# Nanobody substitutions against a DUF7768 domain-containing protein

Target sequence: MNNKPWAYVTSAWSADRSRAKRSAKRYCRKLYEAGYTPICPLLSLPEVIDTSNADEYKDYMDMSEDMLRRSRILVVCGSAVDDTVLTDIAIANRFHVASSTMRGVLGVDKNKKEQ

Starting nanobody, numbered sequentially: EVQLVESGGGVVQPGGSLRLSCAASGFTDDIVAMYWYRQAAGIERELIASIVGDFLTKYVDSVKGRFTISRDNSENTMYLQMNSLRAEDTGLYYCASLTILDIRRGIRKKYWGQGTLVTVSS

All structures and binding effects described here are computed, not measured.

## 1. Phe55Ile

Problem: With the starting nanobody as the reference, what does Phe55Ile in CDR2 do?

Solution: Predicted binding is about the same, and the reference, which only an improved mutant replaces, stays. Isoleucine keeps the ring's contacts with target strand residues Val76, Ser99 and Ser100 but loses Ile89 and Thr101. Binder Val32 also leaves Ile89, while new packing by binder Val52 and Leu98 may compensate.

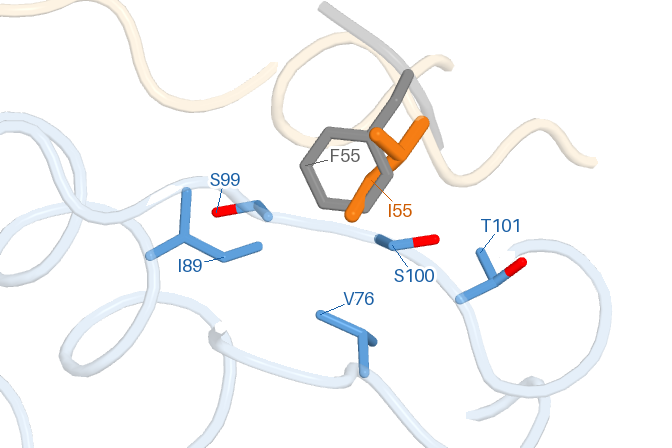
Phe55Ile beside target Val76, Ile89 and Ser99 to Thr101, with the old side chain gray, the new one orange and target residues blue. Only one of the repeated predictions is pictured each time, with dashes for its possible hydrogen bonds; the text counts only contacts that most of the models share.

## 2. Asp30Glu

Problem: What follows from lengthening a CDR1 acid with Asp30Glu?

Solution: The modelled interaction hardly changes. Aspartate forms a salt bridge with target Arg94, whereas glutamate packs against and hydrogen-bonds to its helix neighbor Asn93, apparently an even trade.

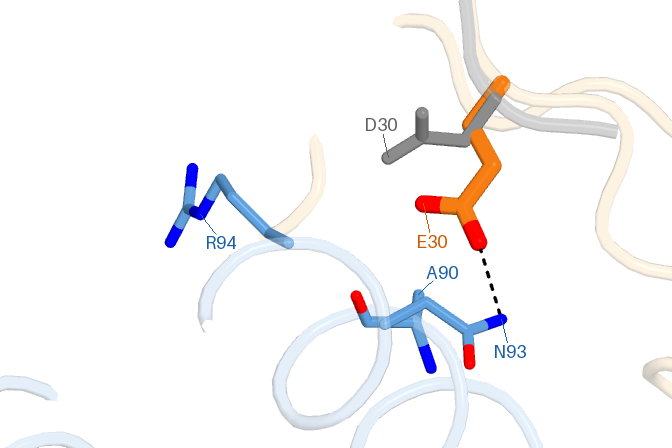
Asp30Glu near target Asn93 and Arg94.

## 3. Arg104Asp

Problem: How does the charge reversal Arg104Asp in CDR3 fare?

Solution: It is predicted to diminish binding. Arginine rests against target Met61 and forms salt bridges with Asp62 and Glu65. Aspartate puts a negative charge beside those acids, probably turning attraction into repulsion. Binder Phe55 and Ile103 also lose some packing.

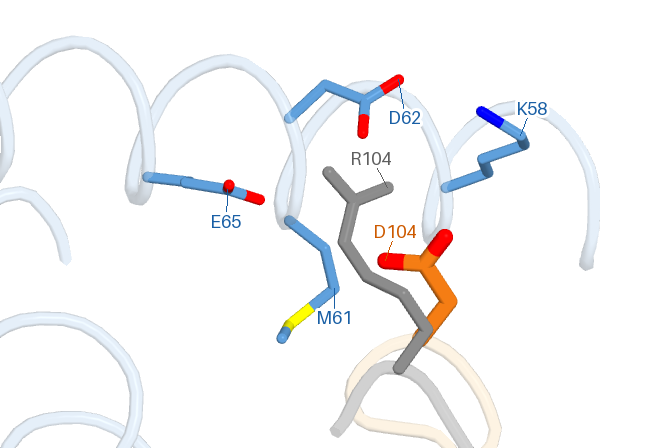
Arg104Asp near target Met61, Asp62 and Glu65.

## 4. Ala33Leu

Problem: What happens when Ala33Leu enlarges a CDR1 side chain?

Solution: Predicted binding is much weaker. Alanine has no steady target contact, and the mutant cannot be placed reliably on the target, so contacts do not explain the loss. Leucine may crowd the nanobody's own loops.

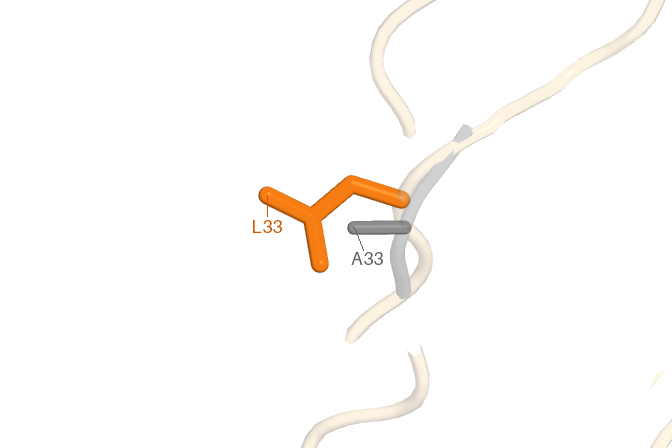
Ala33Leu, with no target residue close enough to draw.

## 5. Arg104Lys

Problem: Does exchanging positive side chains through Arg104Lys matter?

Solution: The calculation finds little difference. Lysine keeps the salt bridge to target Asp62 but gives up Glu65 and Met61, while binder Leu98 gains contact with target Leu86. Set beside the aspartate mutant, this suggests that charge matters more here than arginine's shape.

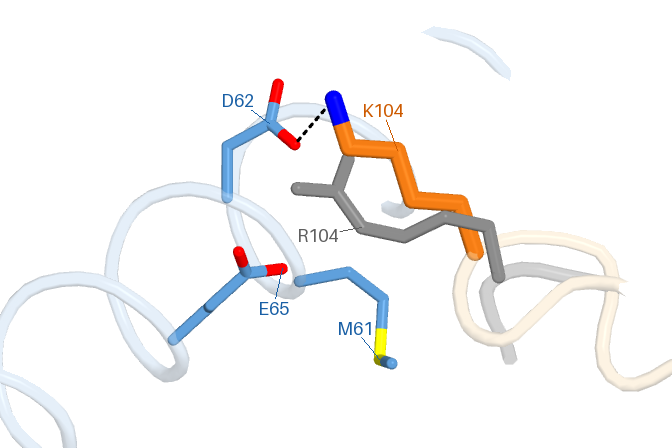
Arg104Lys near target Met61, Asp62 and Glu65.

## 6. Leu56Gln

Problem: What is the effect of making a CDR2 residue polar with Leu56Gln?

Solution: The modelled interaction gets much weaker. Leucine only grazes target Val76, Val81 and Thr101, yet the mutant has no dependable bound arrangement. An amide may be poorly suited to this largely nonpolar spot.

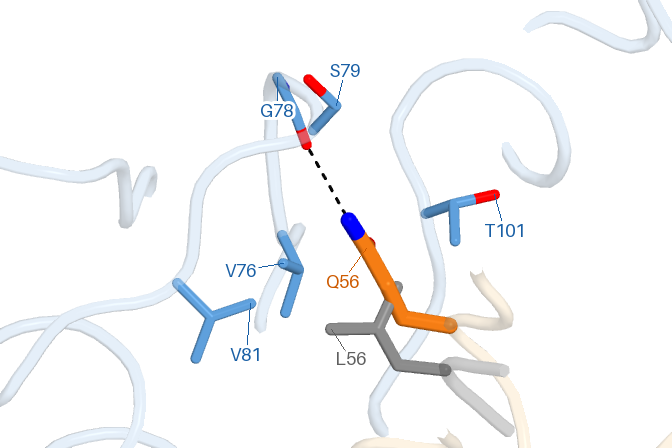
Leu56Gln near target Val76, Val81 and Thr101.

## 7. Asp30Ser

Problem: How does removing a CDR1 charge through Asp30Ser play out?

Solution: Predicted binding holds level. Serine replaces the salt bridge to target Arg94 with a hydrogen bond to Asn93. Binder Val52 and Leu98 gain packing, while Phe55 loses some. As with glutamate, the salt bridge appears replaceable.

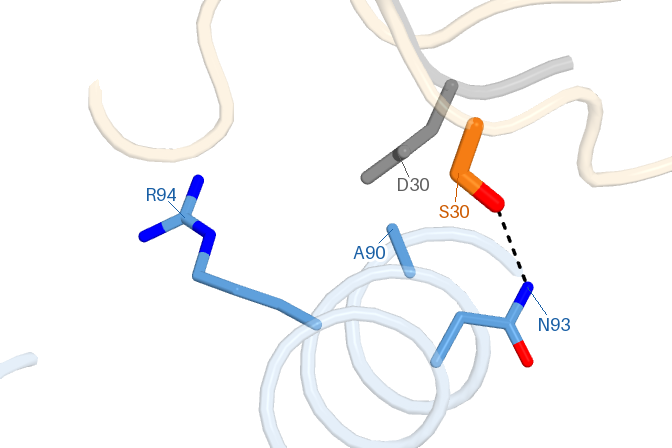
Asp30Ser near target Asn93 and Arg94.

## 8. Ile103Leu

Problem: What comes of moving a side-chain branch in CDR3 with Ile103Leu?

Solution: The substitution is roughly neutral in the calculation. Isoleucine lies against target helix residues Ala90, Ile91 and Arg94, and leucine keeps only Ile91. The lost packing seems to contribute little.

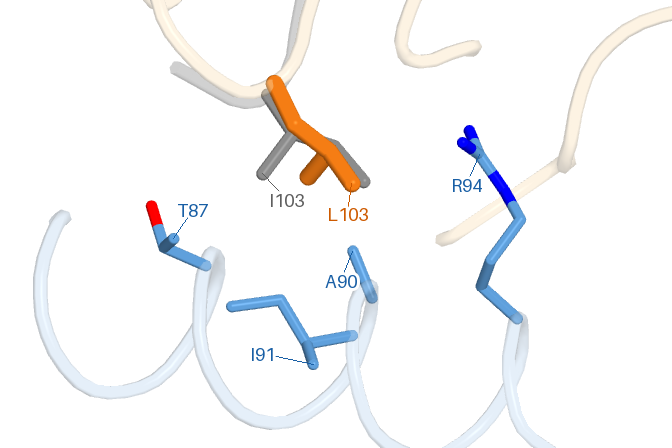
Ile103Leu near target Ala90, Ile91 and Arg94.

## 9. Arg108Tyr

Problem: How does an aromatic ring in CDR3, from Arg108Tyr, compare?

Solution: Modelled binding stays similar. Arginine packs and forms a salt bridge with target Asp83, and hydrogen-bonds to Thr87. Tyrosine drops Asp83 but bonds to both the side chain and backbone of Thr87, which may offset the loss.

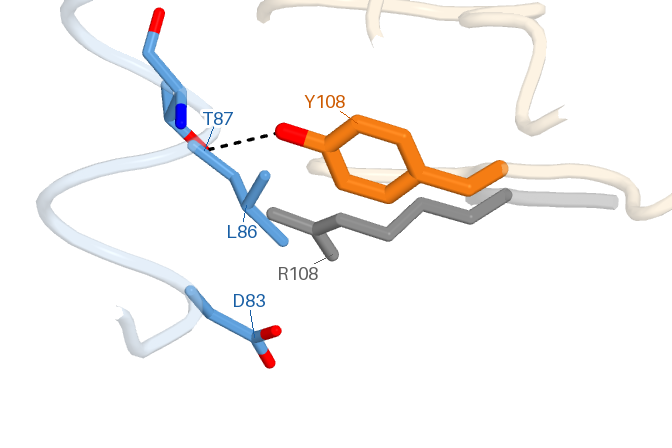
Arg108Tyr near target Asp83, Leu86 and Thr87.

## 10. Ile103Thr

Problem: What does the smaller, more polar side chain of Ile103Thr do?

Solution: It is predicted to boost binding, and this mutant becomes the reference. Threonine keeps target Ile91 and exchanges packing on Ala90 and Arg94 for Thr87, while binder Phe55 loses target Ile89. A small hydroxyl-bearing residue may suit this partly polar helix surface better than isoleucine or leucine.

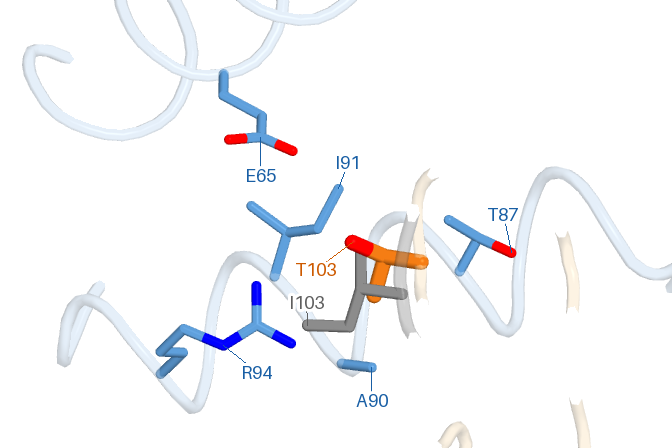
Ile103Thr near target Thr87, Ala90, Ile91 and Arg94.

## 11. Phe55Ile

Problem: With Thr103 now in the binder, what does Phe55Ile do?

Solution: Predicted binding is stronger, so the reference now carries both substitutions. Isoleucine touches the same target residues as phenylalanine: Val76, Ser99, Ser100 and Thr101. Binder Val52 shifts from target Leu86 to Val81, and binder Arg108 loses some contact with target Asp83.

These changes do not clearly explain the gain. The same substitution is neutral in the starting nanobody, so its effect appears to depend on the surrounding sequence.

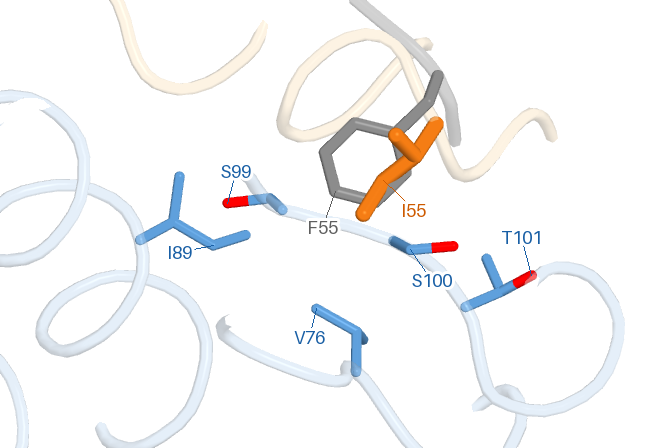
Phe55Ile near target Val76 and Ser99 to Thr101.

## 12. Leu56Phe

Problem: How does a larger hydrophobic residue in CDR2, from Leu56Phe, fare?

Solution: The calculation strongly disfavors it. Leucine lightly brushes target Ser79 and Val81, whereas phenylalanine packs against Val76 and Val81. Meanwhile, a backbone hydrogen bond between binder Arg104 and target Tyr57 disappears. The ring may gain its local packing by displacing the nanobody elsewhere.

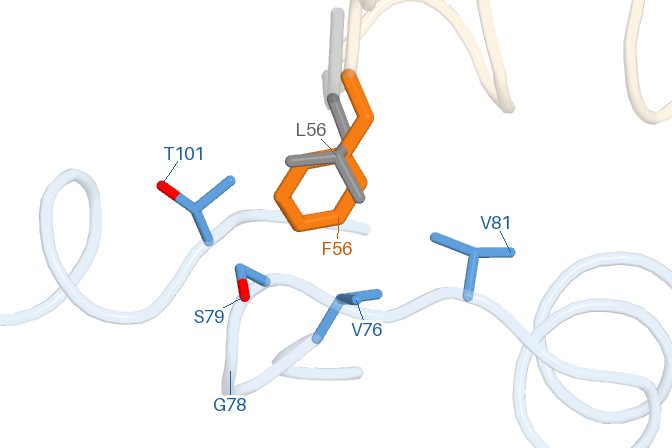
Leu56Phe near target Val76, Ser79 and Val81.

## 13. Gly53Asn

Problem: What happens when Gly53Asn adds a side chain in CDR2?

Solution: The modelled interaction gets stronger, and Asn53 joins the reference. Glycine scarcely reaches target Ile89, but asparagine hydrogen-bonds to Asn93 on the helix and Ser99 on the strand, a plausible source of the gain. Binder Val52 and Leu56 also add packing, although binder Ile55 loses target Val76.

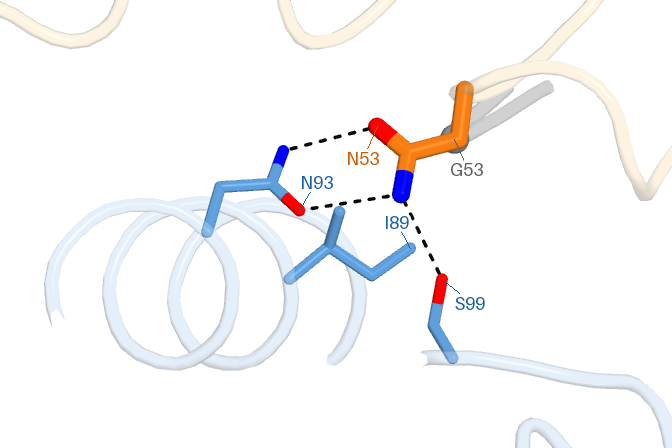
Gly53Asn near target Ile89, Asn93 and Ser99.

## 14. Leu56Ile

Problem: Does the change of shape in Leu56Ile matter?

Solution: Predicted binding is essentially unchanged. Isoleucine keeps target Val81 and adds Val76, while binder Val52 loses its contact with Val81. Together with glutamine and phenylalanine, this points to a need for a nonpolar residue of about leucine's size.

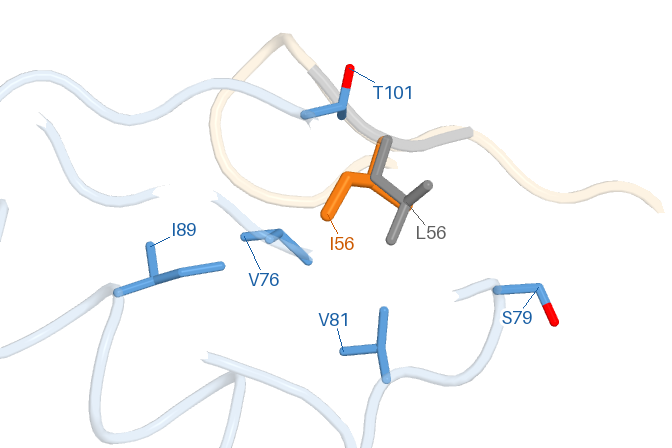
Leu56Ile near target Val76 and Val81.

## 15. Asn53Gln

Problem: What results from lengthening the amide with Asn53Gln?

Solution: The calculation has no clear preference, so asparagine stays. Glutamine keeps the hydrogen bond to target Asn93 and trades the Ser99 bond for packing against Ile89. Binder Asp30, Val52 and Leu56 lose contacts while binder Ile55 regains target Val76, and the changes seem to balance.

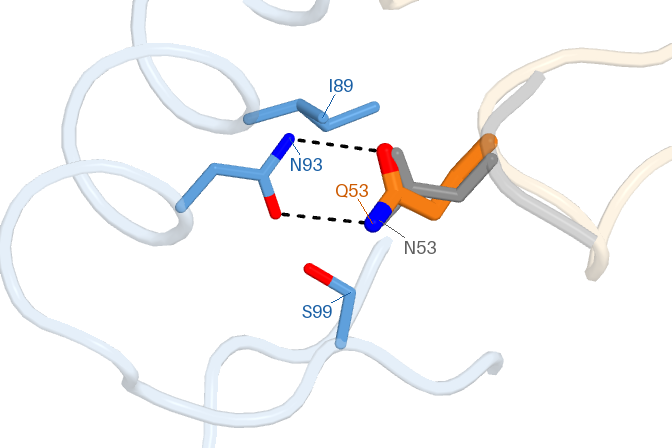
Asn53Gln near target Ile89, Asn93 and Ser99.

## 16. Ile55Ser

Problem: How does the small polar side chain of Ile55Ser compare?

Solution: Predicted binding is weaker. Isoleucine lies along target Ser99, Ser100 and Thr101, whereas serine makes no lasting contact. Although those target residues are polar, the strand seems to serve as a packing surface.

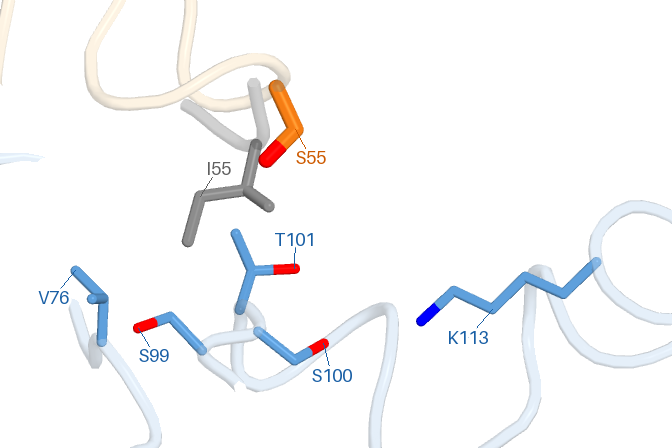
Ile55Ser near target Ser99, Ser100 and Thr101.

## 17. Ile55Gln

Problem: What about a longer polar side chain, from Ile55Gln?

Solution: This substitution is predicted to diminish binding greatly. Glutamine only skims the target strand that isoleucine covers, and binder Val52 and Ile100 both lose target Leu86. Length alone apparently cannot replace hydrophobic packing.

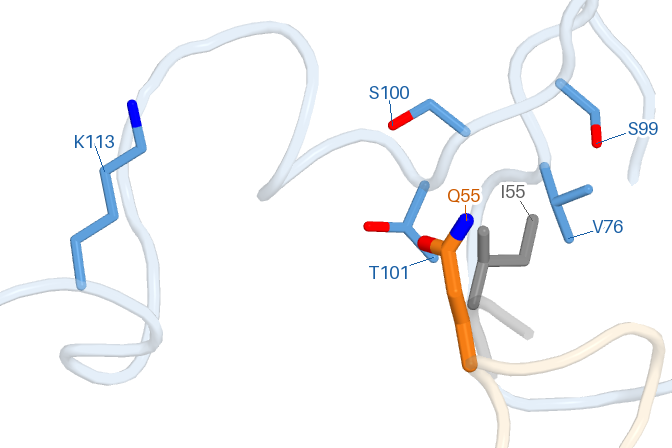
Ile55Gln near target Ser99, Ser100 and Thr101.

## What this target wants from a binder

The best design carries Gly53Asn, Phe55Ile and Ile103Thr. Its predicted binding is far stronger than the starting nanobody's, and its interface is modelled with confidence.

Final sequence: EVQLVESGGGVVQPGGSLRLSCAASGFTDDIVAMYWYRQAAGIERELIASIVNDILTKYVDSVKGRFTISRDNSENTMYLQMNSLRAEDTGLYYCASLTILDTRRGIRKKYWGQGTLVTVSS

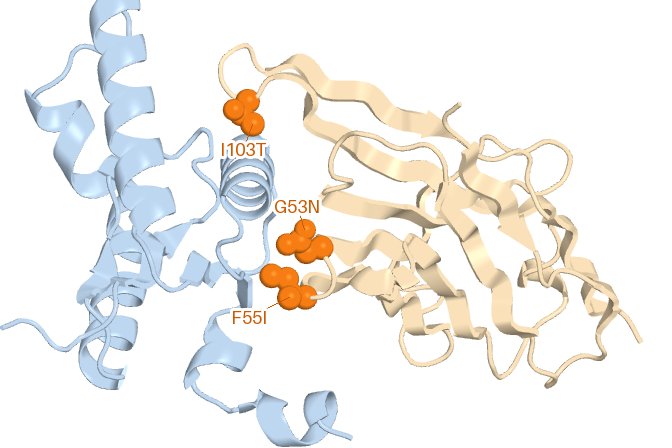
The final complex, with the target pale blue, the binder pale orange and the substituted side chains as orange spheres.

In the binder's CDR2, the predictions favor an amide at 53 that reaches target Asn93, a hydrophobic residue at 55 against the target's Ser99 to Thr101 strand, and leucine or isoleucine at 56 beside target Val81. Isoleucine is preferred at 55 once binder Thr103 is present.

In CDR3, they favor threonine at 103, which in the final model packs against target Thr87 and Ile91 and hydrogen-bonds to Arg94, and a positive charge at 104 facing target Asp62 and Glu65. Binder Val32, Val52, Leu98 and Ile100 cover the target's nonpolar Val81, Leu86 and Ala90, though no mutant tests them. Binder positions 30 and 108 tolerate the hydrogen-bonding alternatives tried.

The predictions argue against an acid at 104, polar residues at 55 or 56, an aromatic ring at 56, and leucine's extra bulk at 33.